# Design review: a minibinder against a putative excisionase

The target is a putative excisionase from Gammaproteobacteria, possibly a single domain of it, and the binder is an 84-residue helical miniprotein. Every structure and binding outcome here is computed rather than measured.

Target sequence: MTTAEKLDFRITPAEWFRGNLLAPIFGISSEAARKYRERGVWLDGKHYRKDPMGKYVFNRQAISNWMQERAT

Starting design: SNKDIEKDLNFDFEEIDMEEILKAIENYNKHFSKLFPKQAKELEKAFKELKSKGKSITEKDFKEFTRKNAKITRRAREDEAKAQ

This is the structural model for those sequences.
């Protein structure tokens, strides 16, 4: 029985993912993410939010879109 | 720093769907090369090195790539901000 055929319990880049995937996928450290949140570069409810346990989670598509935006 | 990356990766490495993570990284690399063409070759080299190990990718390899990715991306972002 293959692990992929029955259930997907493995850690994957979900729609709202924990900040520990920011660095592997987007090259964004937790320190940089904190600065982006605090400086208003990322918007609460759009790029990030808190889950029910009070931990930050990040919107995969919003972060990807933000990476493609240009500052003018 | 490397310690911040290790803290960020404190979930079980064996539970990571490496194939899906590599796909996500590859997609990001395509966007990165458009945004930061000056630094794109360096990131592509680091990712190619990681990907070439395939199923032999260790936790050390993944953390090493993650550190390089963060360093390269930080430099690219700082260079862009300075050019403004």
């Amino acid at each position: 029985m293959t692990t992929a055929e029955k259930l997907d319990f493995r850690i994957t880049p979900a729609e709202w993912f924990r900040g520990n995937l920011l660095a592997p996928i987007f090259g964004i450290s937790s320190e940089a993410a904190r600065k982006y949140r605090e400086r208003g570069v990322w918007l609460d409810g759009k790029h990030y939010r808190k889950d029910p346990m009070g931990k930050y989670v990040f919107n995969r598509q919003a972060i990807s879109n933000w990476m493609q935006e240009r500052a003018t | 720093s490397n310690k911040d990356i290790e803290k960020d990766l404190n979930f079980d490495f064996e539970e990571i769907d490496m194939e899906e993570i590599l796909k996500a990284i590859e997609n990001y690399n395509k966007h990165f090369s458009k945004l930061f063409p000056k630094q794109a070759k360096e990131l592509e080299k680091a990712f190619k090195e990681l990907k070439s190990k395939g199923k032999s990718i260790t936790e050390k390899d993944f953390k090493e790539f993650t550190r390089k990715n963060a360093k390269i991306t930080r430099r690219a972002r700082e260079d862009e901000a300075k050019a403004q």

The starting design lays helices 2 and 4 against the target's Ala23 to Gly27 stretch, and both reach on to the target helix carrying Trp66, Met67 and Gln68. In the loop before helix 2, binder Glu15 and Asp17 make backbone hydrogen bonds with target Ile11. On helix 1, binder Asp8 hydrogen-bonds to target Ser30. Below, residues belong to the binder unless marked as the target's.

## Helix 4 and the centre of the site

Trial 1 changes Thr66 to Phe on helix 4, where the threonine rests against target Ala23 and Pro24. Against the starting design, the variant loses heavily on predicted affinity and is dropped. No reliable bound arrangement emerges, possibly because the ring is too large for this close approach.

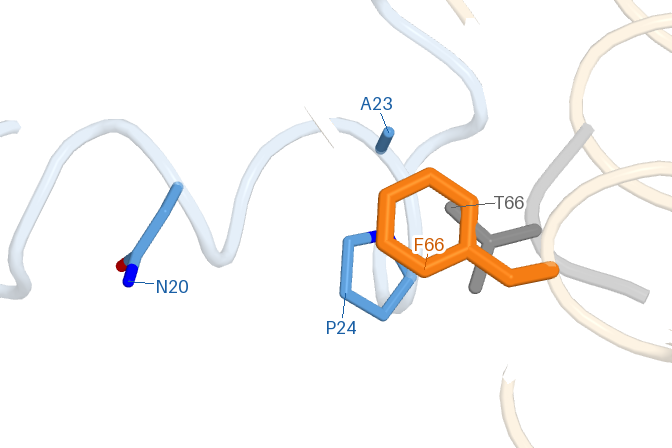
Thr66 to Phe beside target Asn20, Ala23 and Pro24, with the old side chain gray, the new one orange and target residues blue. Dashes in these pictures mark polar contacts in a single prediction; the discussion ignores those that don't recur across predictions.

Trial 2 combines Asn69 to Tyr with Arg77 to Trp, both on helix 4. Asn69 hydrogen-bonds to the backbone of target Ala23 and Pro24 and touches target Gly27, while Arg77 lies against target Trp66 and Met67. The variant shows poorer predicted binding, and neither edit is kept. Its placement on the target is uncertain. Losing the asparagine's hydrogen bonds is a plausible cause, but the two edits cannot be separated.

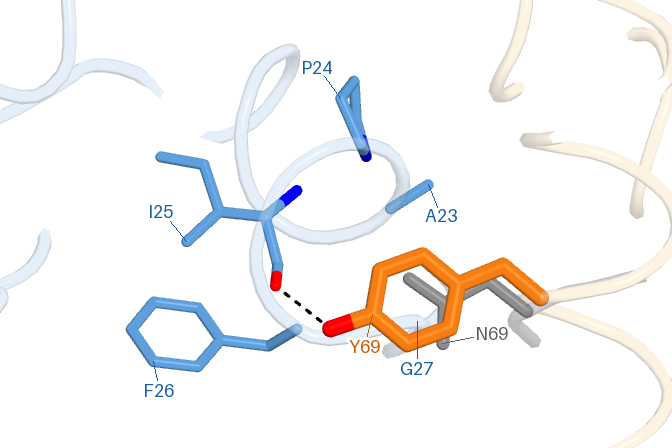
Asn69 to Tyr beside target Ala23 through Gly27.

## The face formed by helices 2 and 4

Trial 3 changes Tyr28 to Gln on helix 2. The tyrosine contacts target Ile25, Phe26 and Met67 and hydrogen-bonds to the backbone of target Phe26. The edit is a predicted gain for binding, and this variant becomes the working design. Gln28 retains only the contacts with target Ile25 and Phe26. Elsewhere, Asp17 loses both its salt bridge to target Arg10 and its proximity to the like-charged target Asp8. The contacts offer no clear explanation, though a slimmer polar side chain may fit more easily.

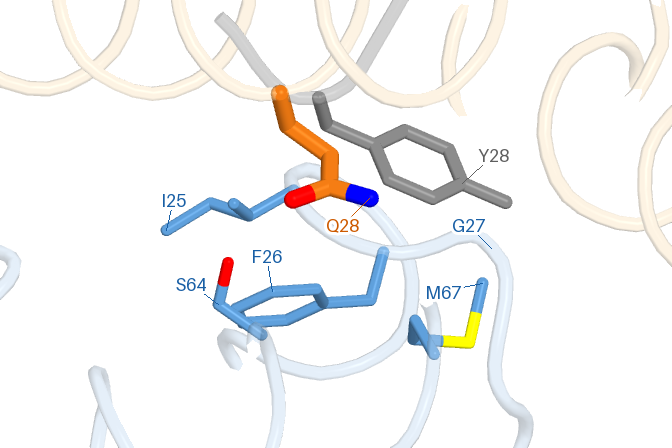
Tyr28 to Gln among target Ile25, Phe26, Gly27, Ser64 and Met67.

Trial 4 makes Asn69 to Tyr alone, replacing the amide that bonds to the backbone of target Ala23 and Pro24. Set against the working design, its modelled binding is far inferior, so Asn69 stays. The variant cannot be placed with confidence. Tyrosine is probably too long to reproduce those bonds without displacing the helix.

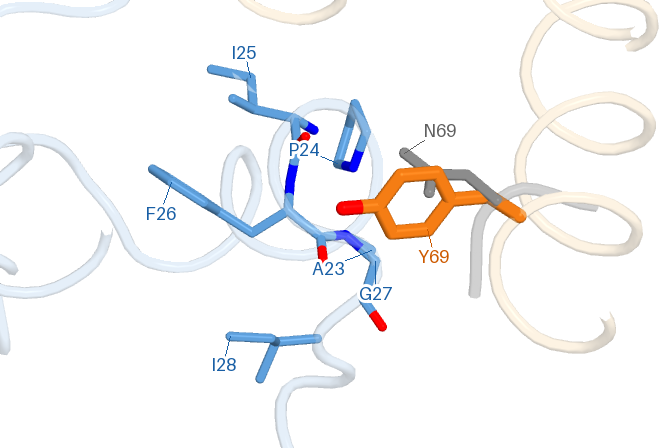
Asn69 to Tyr, overlaid on the earlier design's pose, beside target Ala23 through Ile28.

Trial 5 changes Arg77 to Gln, where the arginine now leans on target Trp66. The variant is classed as affinity-preserving in the prediction and is not adopted. Gln77 only grazes target Tyr36, Trp66, Met67 and Arg70, while Leu35 picks up target Ala71. The tie suggests that the arginine's charge brings little net benefit.

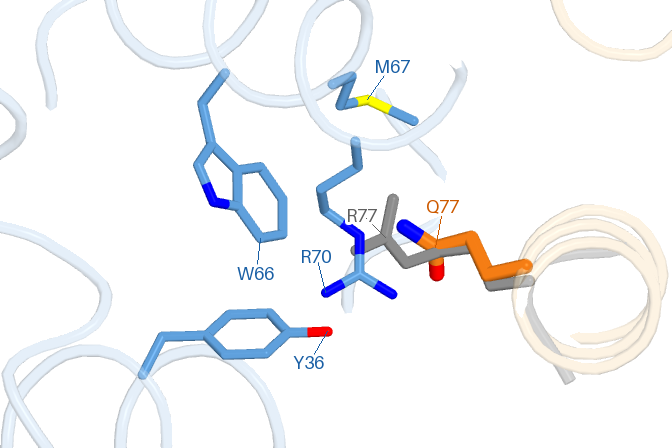
Arg77 to Gln near target Tyr36, Trp66, Met67 and Arg70.

Trial 6 changes Gln28 to Phe, at the contact with target Ile25 and Phe26. Against the working design, the variant loses on predicted affinity, and Gln28 remains. The ring keeps both contacts and reaches target Met67, as tyrosine does. Since both aromatics trail glutamine, the site seems to prefer a flexible polar group to extra ring surface.

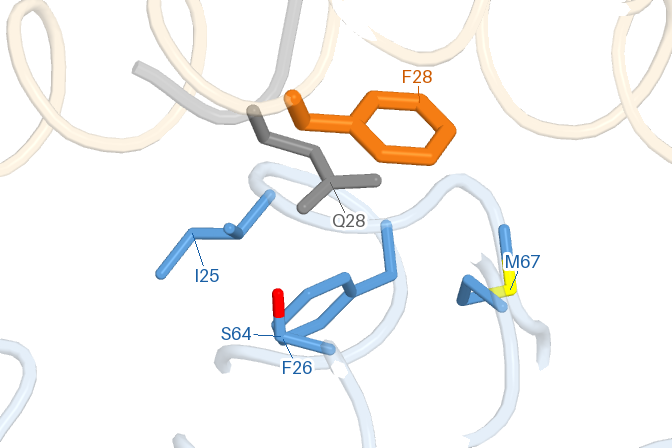
Gln28 to Phe among target Ile25, Phe26, Ser64 and Met67.

Trial 7 changes His31 to Glu, a turn further along helix 2, where the histidine touches target Gln68. The variant shows essentially unchanged predicted binding, so His31 stays. Glu31 hydrogen-bonds to target Gln68, and Phe11 gains contact with target Pro24. The new bond may do no more than replace bonds to water.

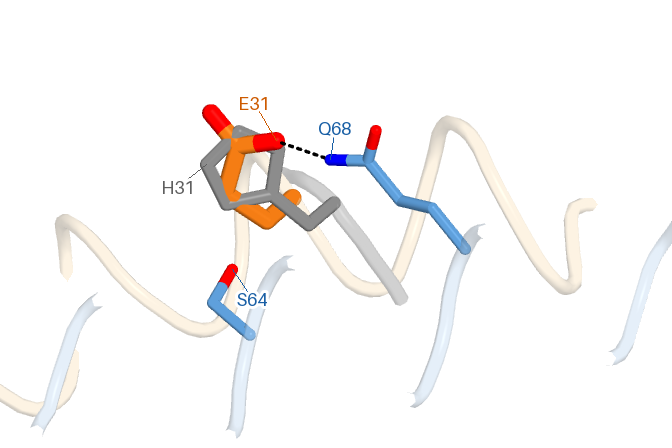
His31 to Glu near target Ser64 and Gln68.

## Around target Pro24

Trial 8 changes Phe62 to Ile on helix 4, where the ring sits against target Pro24. The edit is a loss for modelled binding and is set aside. Ile62 has no stable target contact. Ile21 gains target Pro24 and Leu35 gains target Ala71, but the loop loosens: Ile16 leaves target Ile11, and Asp17 loses its backbone bond to that residue and its contact with target Thr12. Aromatic rings stack well on proline, and the shorter isoleucine probably cannot supply that support.

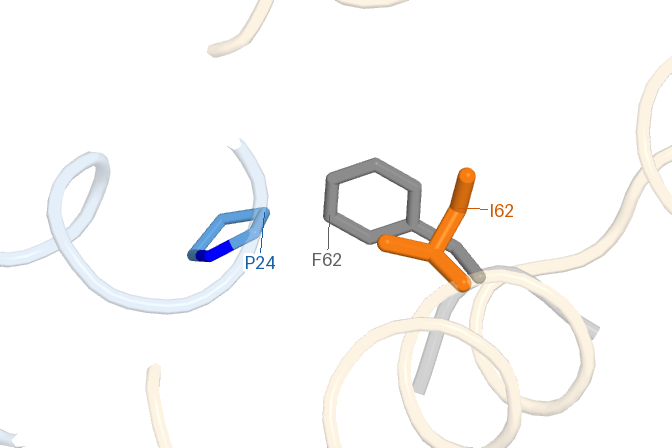
Phe62 to Ile beside target Pro24.

Trial 9 pairs Phe62 to Val with Asn69 to Phe, replacing the ring on target Pro24 and the amide bonded to the nearby target backbone. Compared with the working design, predicted binding is far inferior, and both edits are discarded. Val62 scarcely reaches the proline, while Phe69 spreads over target Pro24 to Gly27 without hydrogen bonds. Glu20 gains target Thr12, but Glu15 and Ile16 let go of target Ile11. The added nonpolar contact apparently cannot offset these losses, though each edit's share is unknown.

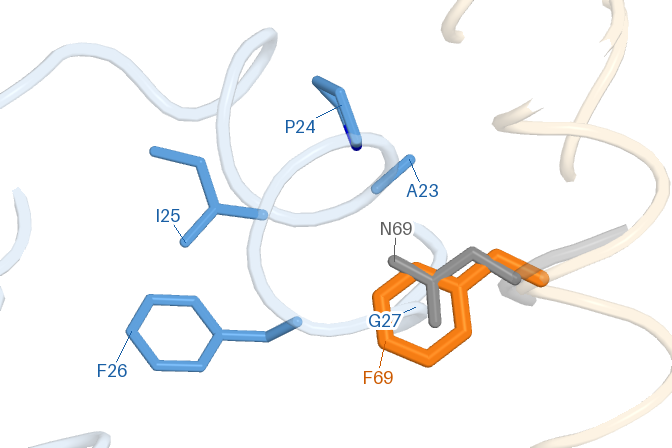
Asn69 to Phe beside target Ala23 through Gly27.

Trial 10 alters the same contacts with target Ala23 and Pro24, using Phe62 to Val and Asn69 to Ser. The variant is predicted to be strongly affinity-lowering and is not kept. It yields no dependable model of the complex. Serine is polar but may be too short to replace asparagine, although the missing ring at 62 could also account for the loss.

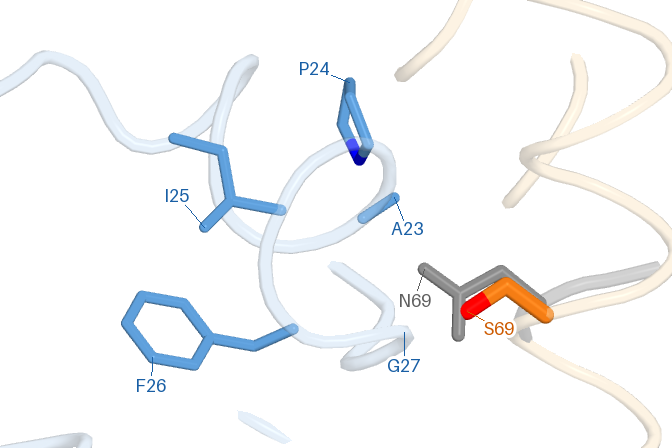
Asn69 to Ser beside target Ala23 through Gly27.

Trial 11 combines Ile21 to Val on helix 2 with Thr66 to Leu. Ile21 touches target Thr12, Pro13 and Leu21, and Thr66 meets target Ala23 and Pro24. Against the working design, the variant loses by a wide margin on computed affinity and is dropped. Its bound position is unresolved. Crowding at 66 would agree with the phenylalanine result, but this trial does not isolate it.

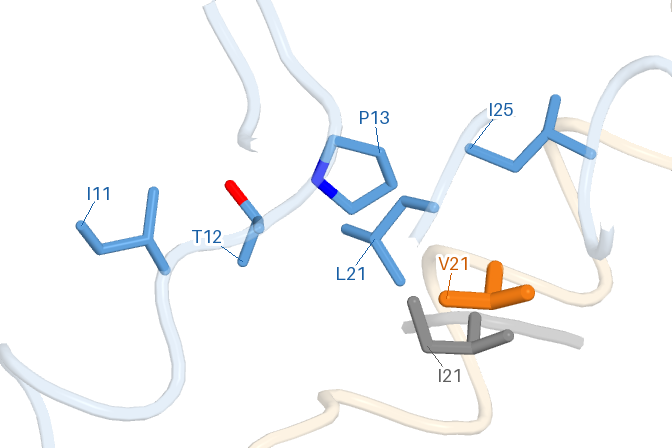
Ile21 to Val among target Ile11, Thr12, Pro13, Leu21 and Ile25.

## The target's C-terminal helix and the Pro13 patch

Trial 12 changes Arg77 to Leu, at the contact with target Trp66. The variant shows better predicted binding and becomes the working design. Leu77 lies against target Arg70. Elsewhere, Phe11 gains target Pro24, Leu35 gains target Ala71 and Phe36 gains target Met67. Glutamine also removes the positive charge yet only ties, so the benefit likely involves leucine's nonpolar surface, which can rest on the hydrocarbon part of an arginine.

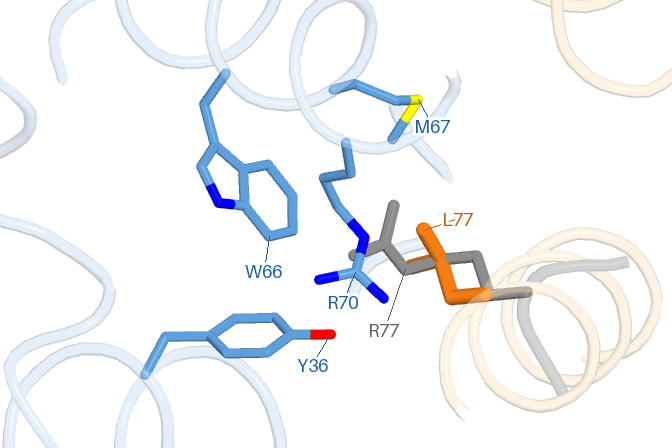
Arg77 to Leu near target Tyr36, Trp66, Met67 and Arg70.

Trial 13 changes Leu35 to Met at the end of helix 2, where the leucine meets target Met67, Gln68 and Ala71. The edit is binding-neutral in the prediction, and Leu35 stays. Methionine touches the same residues, consistent with an even exchange of similarly sized nonpolar side chains.

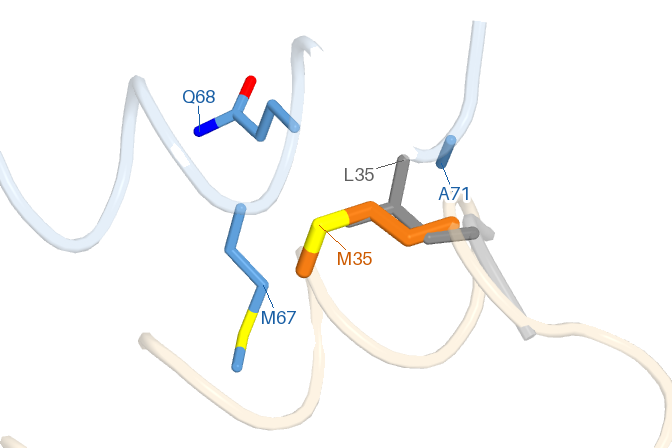
Leu35 to Met beside target Met67, Gln68 and Ala71.

Trial 14 pairs Ile21 to Val with Leu35 to Ala. Ile21 now contacts target Pro13 and Leu21, and Leu35 contacts target Met67, Gln68 and Ala71. Set against the working design, the variant has superior modelled binding, and both edits are carried forward. Val21 only brushes target Ile11, Pro13 and Leu21, and Ala35 sits lightly by target Gln68 and Ala71, while Gln28 gains a hydrogen bond to target Ser64. Smaller side chains may let helix 2 settle differently, though neither edit can take the credit alone. Valine's acceptability here points toward Leu66 as the problem in trial 11.

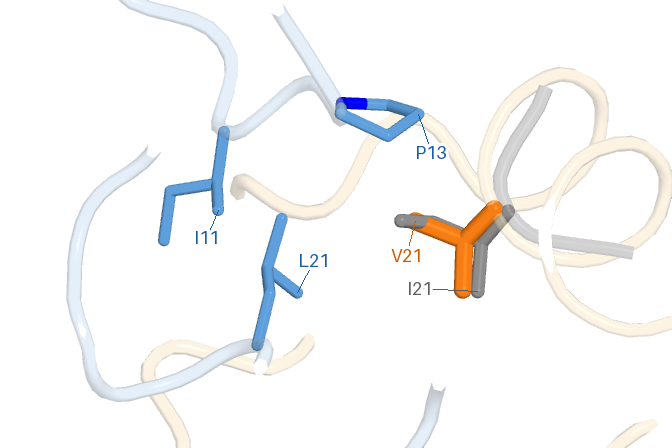
Ile21 to Val near target Ile11, Pro13 and Leu21.

Trial 15 changes His31 to Leu, at the contact with target Gln68. The variant rates as affinity-preserving in the prediction and is not adopted. Leu31 keeps that contact. With glutamate also tying, this position appears fairly indifferent to side-chain chemistry.

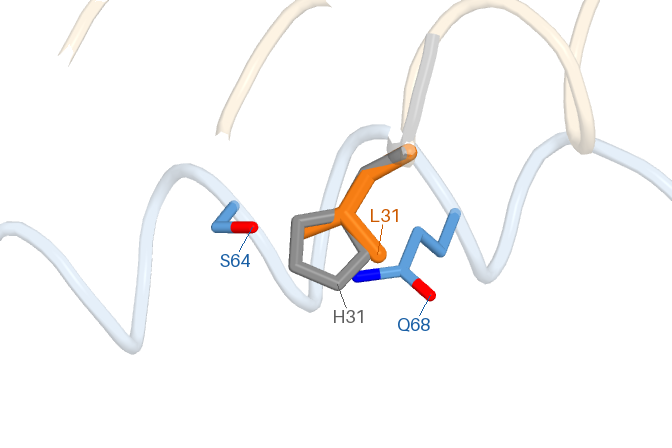
His31 to Leu near target Ser64 and Gln68.

Trial 16 combines Ala40 to Lys on helix 3 with Glu80 to Ala on helix 4. Ala40 has no lasting target contact, whereas Glu80 lies against target Arg70 and forms a salt bridge with it. Against the working design, the variant wins on predicted affinity, and both edits are kept. Lys40 likewise stays off the interface, and Ala80 hardly reaches target Arg70. Val21 settles onto target Leu21, Thr73 meets target Met67, and Gln84 hydrogen-bonds to the backbone of target Thr72. An exposed salt bridge may be worth little, and alanine favors helices, but an indirect effect of Lys40 is also possible.

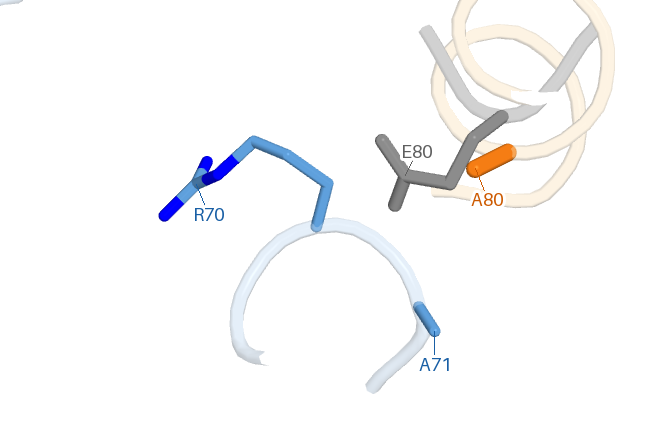
Glu80 to Ala beside target Arg70 and Ala71.

## The whole interface

The best design overall comes from trial 16, and its predicted binding is far better than the start's. It carries Ile21 to Val, Tyr28 to Gln, Leu35 to Ala, Ala40 to Lys, Arg77 to Leu and Glu80 to Ala, and its interface is modelled with confidence.

Final design: SNKDIEKDLNFDFEEIDMEEVLKAIENQNKHFSKAFPKQKKELEKAFKELKSKGKSITEKDFKEFTRKNAKITRRALEDAAKAQ

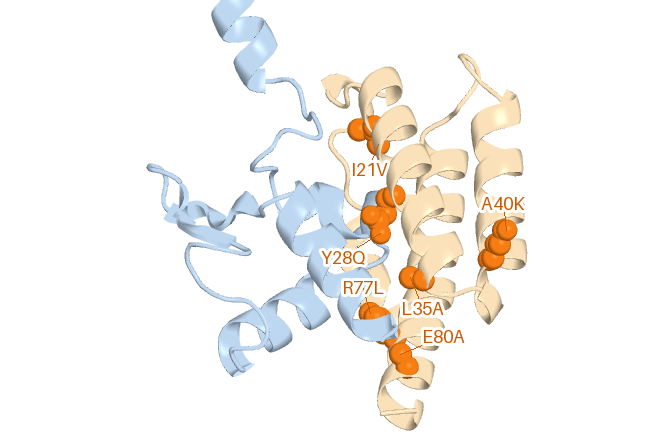
The final complex, with the target pale blue, the binder pale orange and side chains that differ from the start as orange spheres.

The predictions favor a binder that holds the region around target Pro24 with an aromatic ring at 62, a compact threonine at 66 and an asparagine at 69 bonded to the target backbone. They disfavor a shorter aliphatic residue at 62 and bulk at 66 or 69. The final model also retains the backbone pairing of Glu15 and Asp17 with target Ile11 and the bonds from Asp8 to target Ser30, although no trial edits those positions.

Toward the target's C-terminal helix, the predictions favor glutamine over an aromatic at 28, and nonpolar leucine over arginine or glutamine at 77. Position 31 accepts both the acidic and the nonpolar replacement tried. The smaller Val21 and Ala35 are favored as a pair, as are Lys40 and Ala80. Adding bulk simply to touch more of this target is best avoided, since the extra contacts of rings at 28 and 69 come with weaker predicted binding.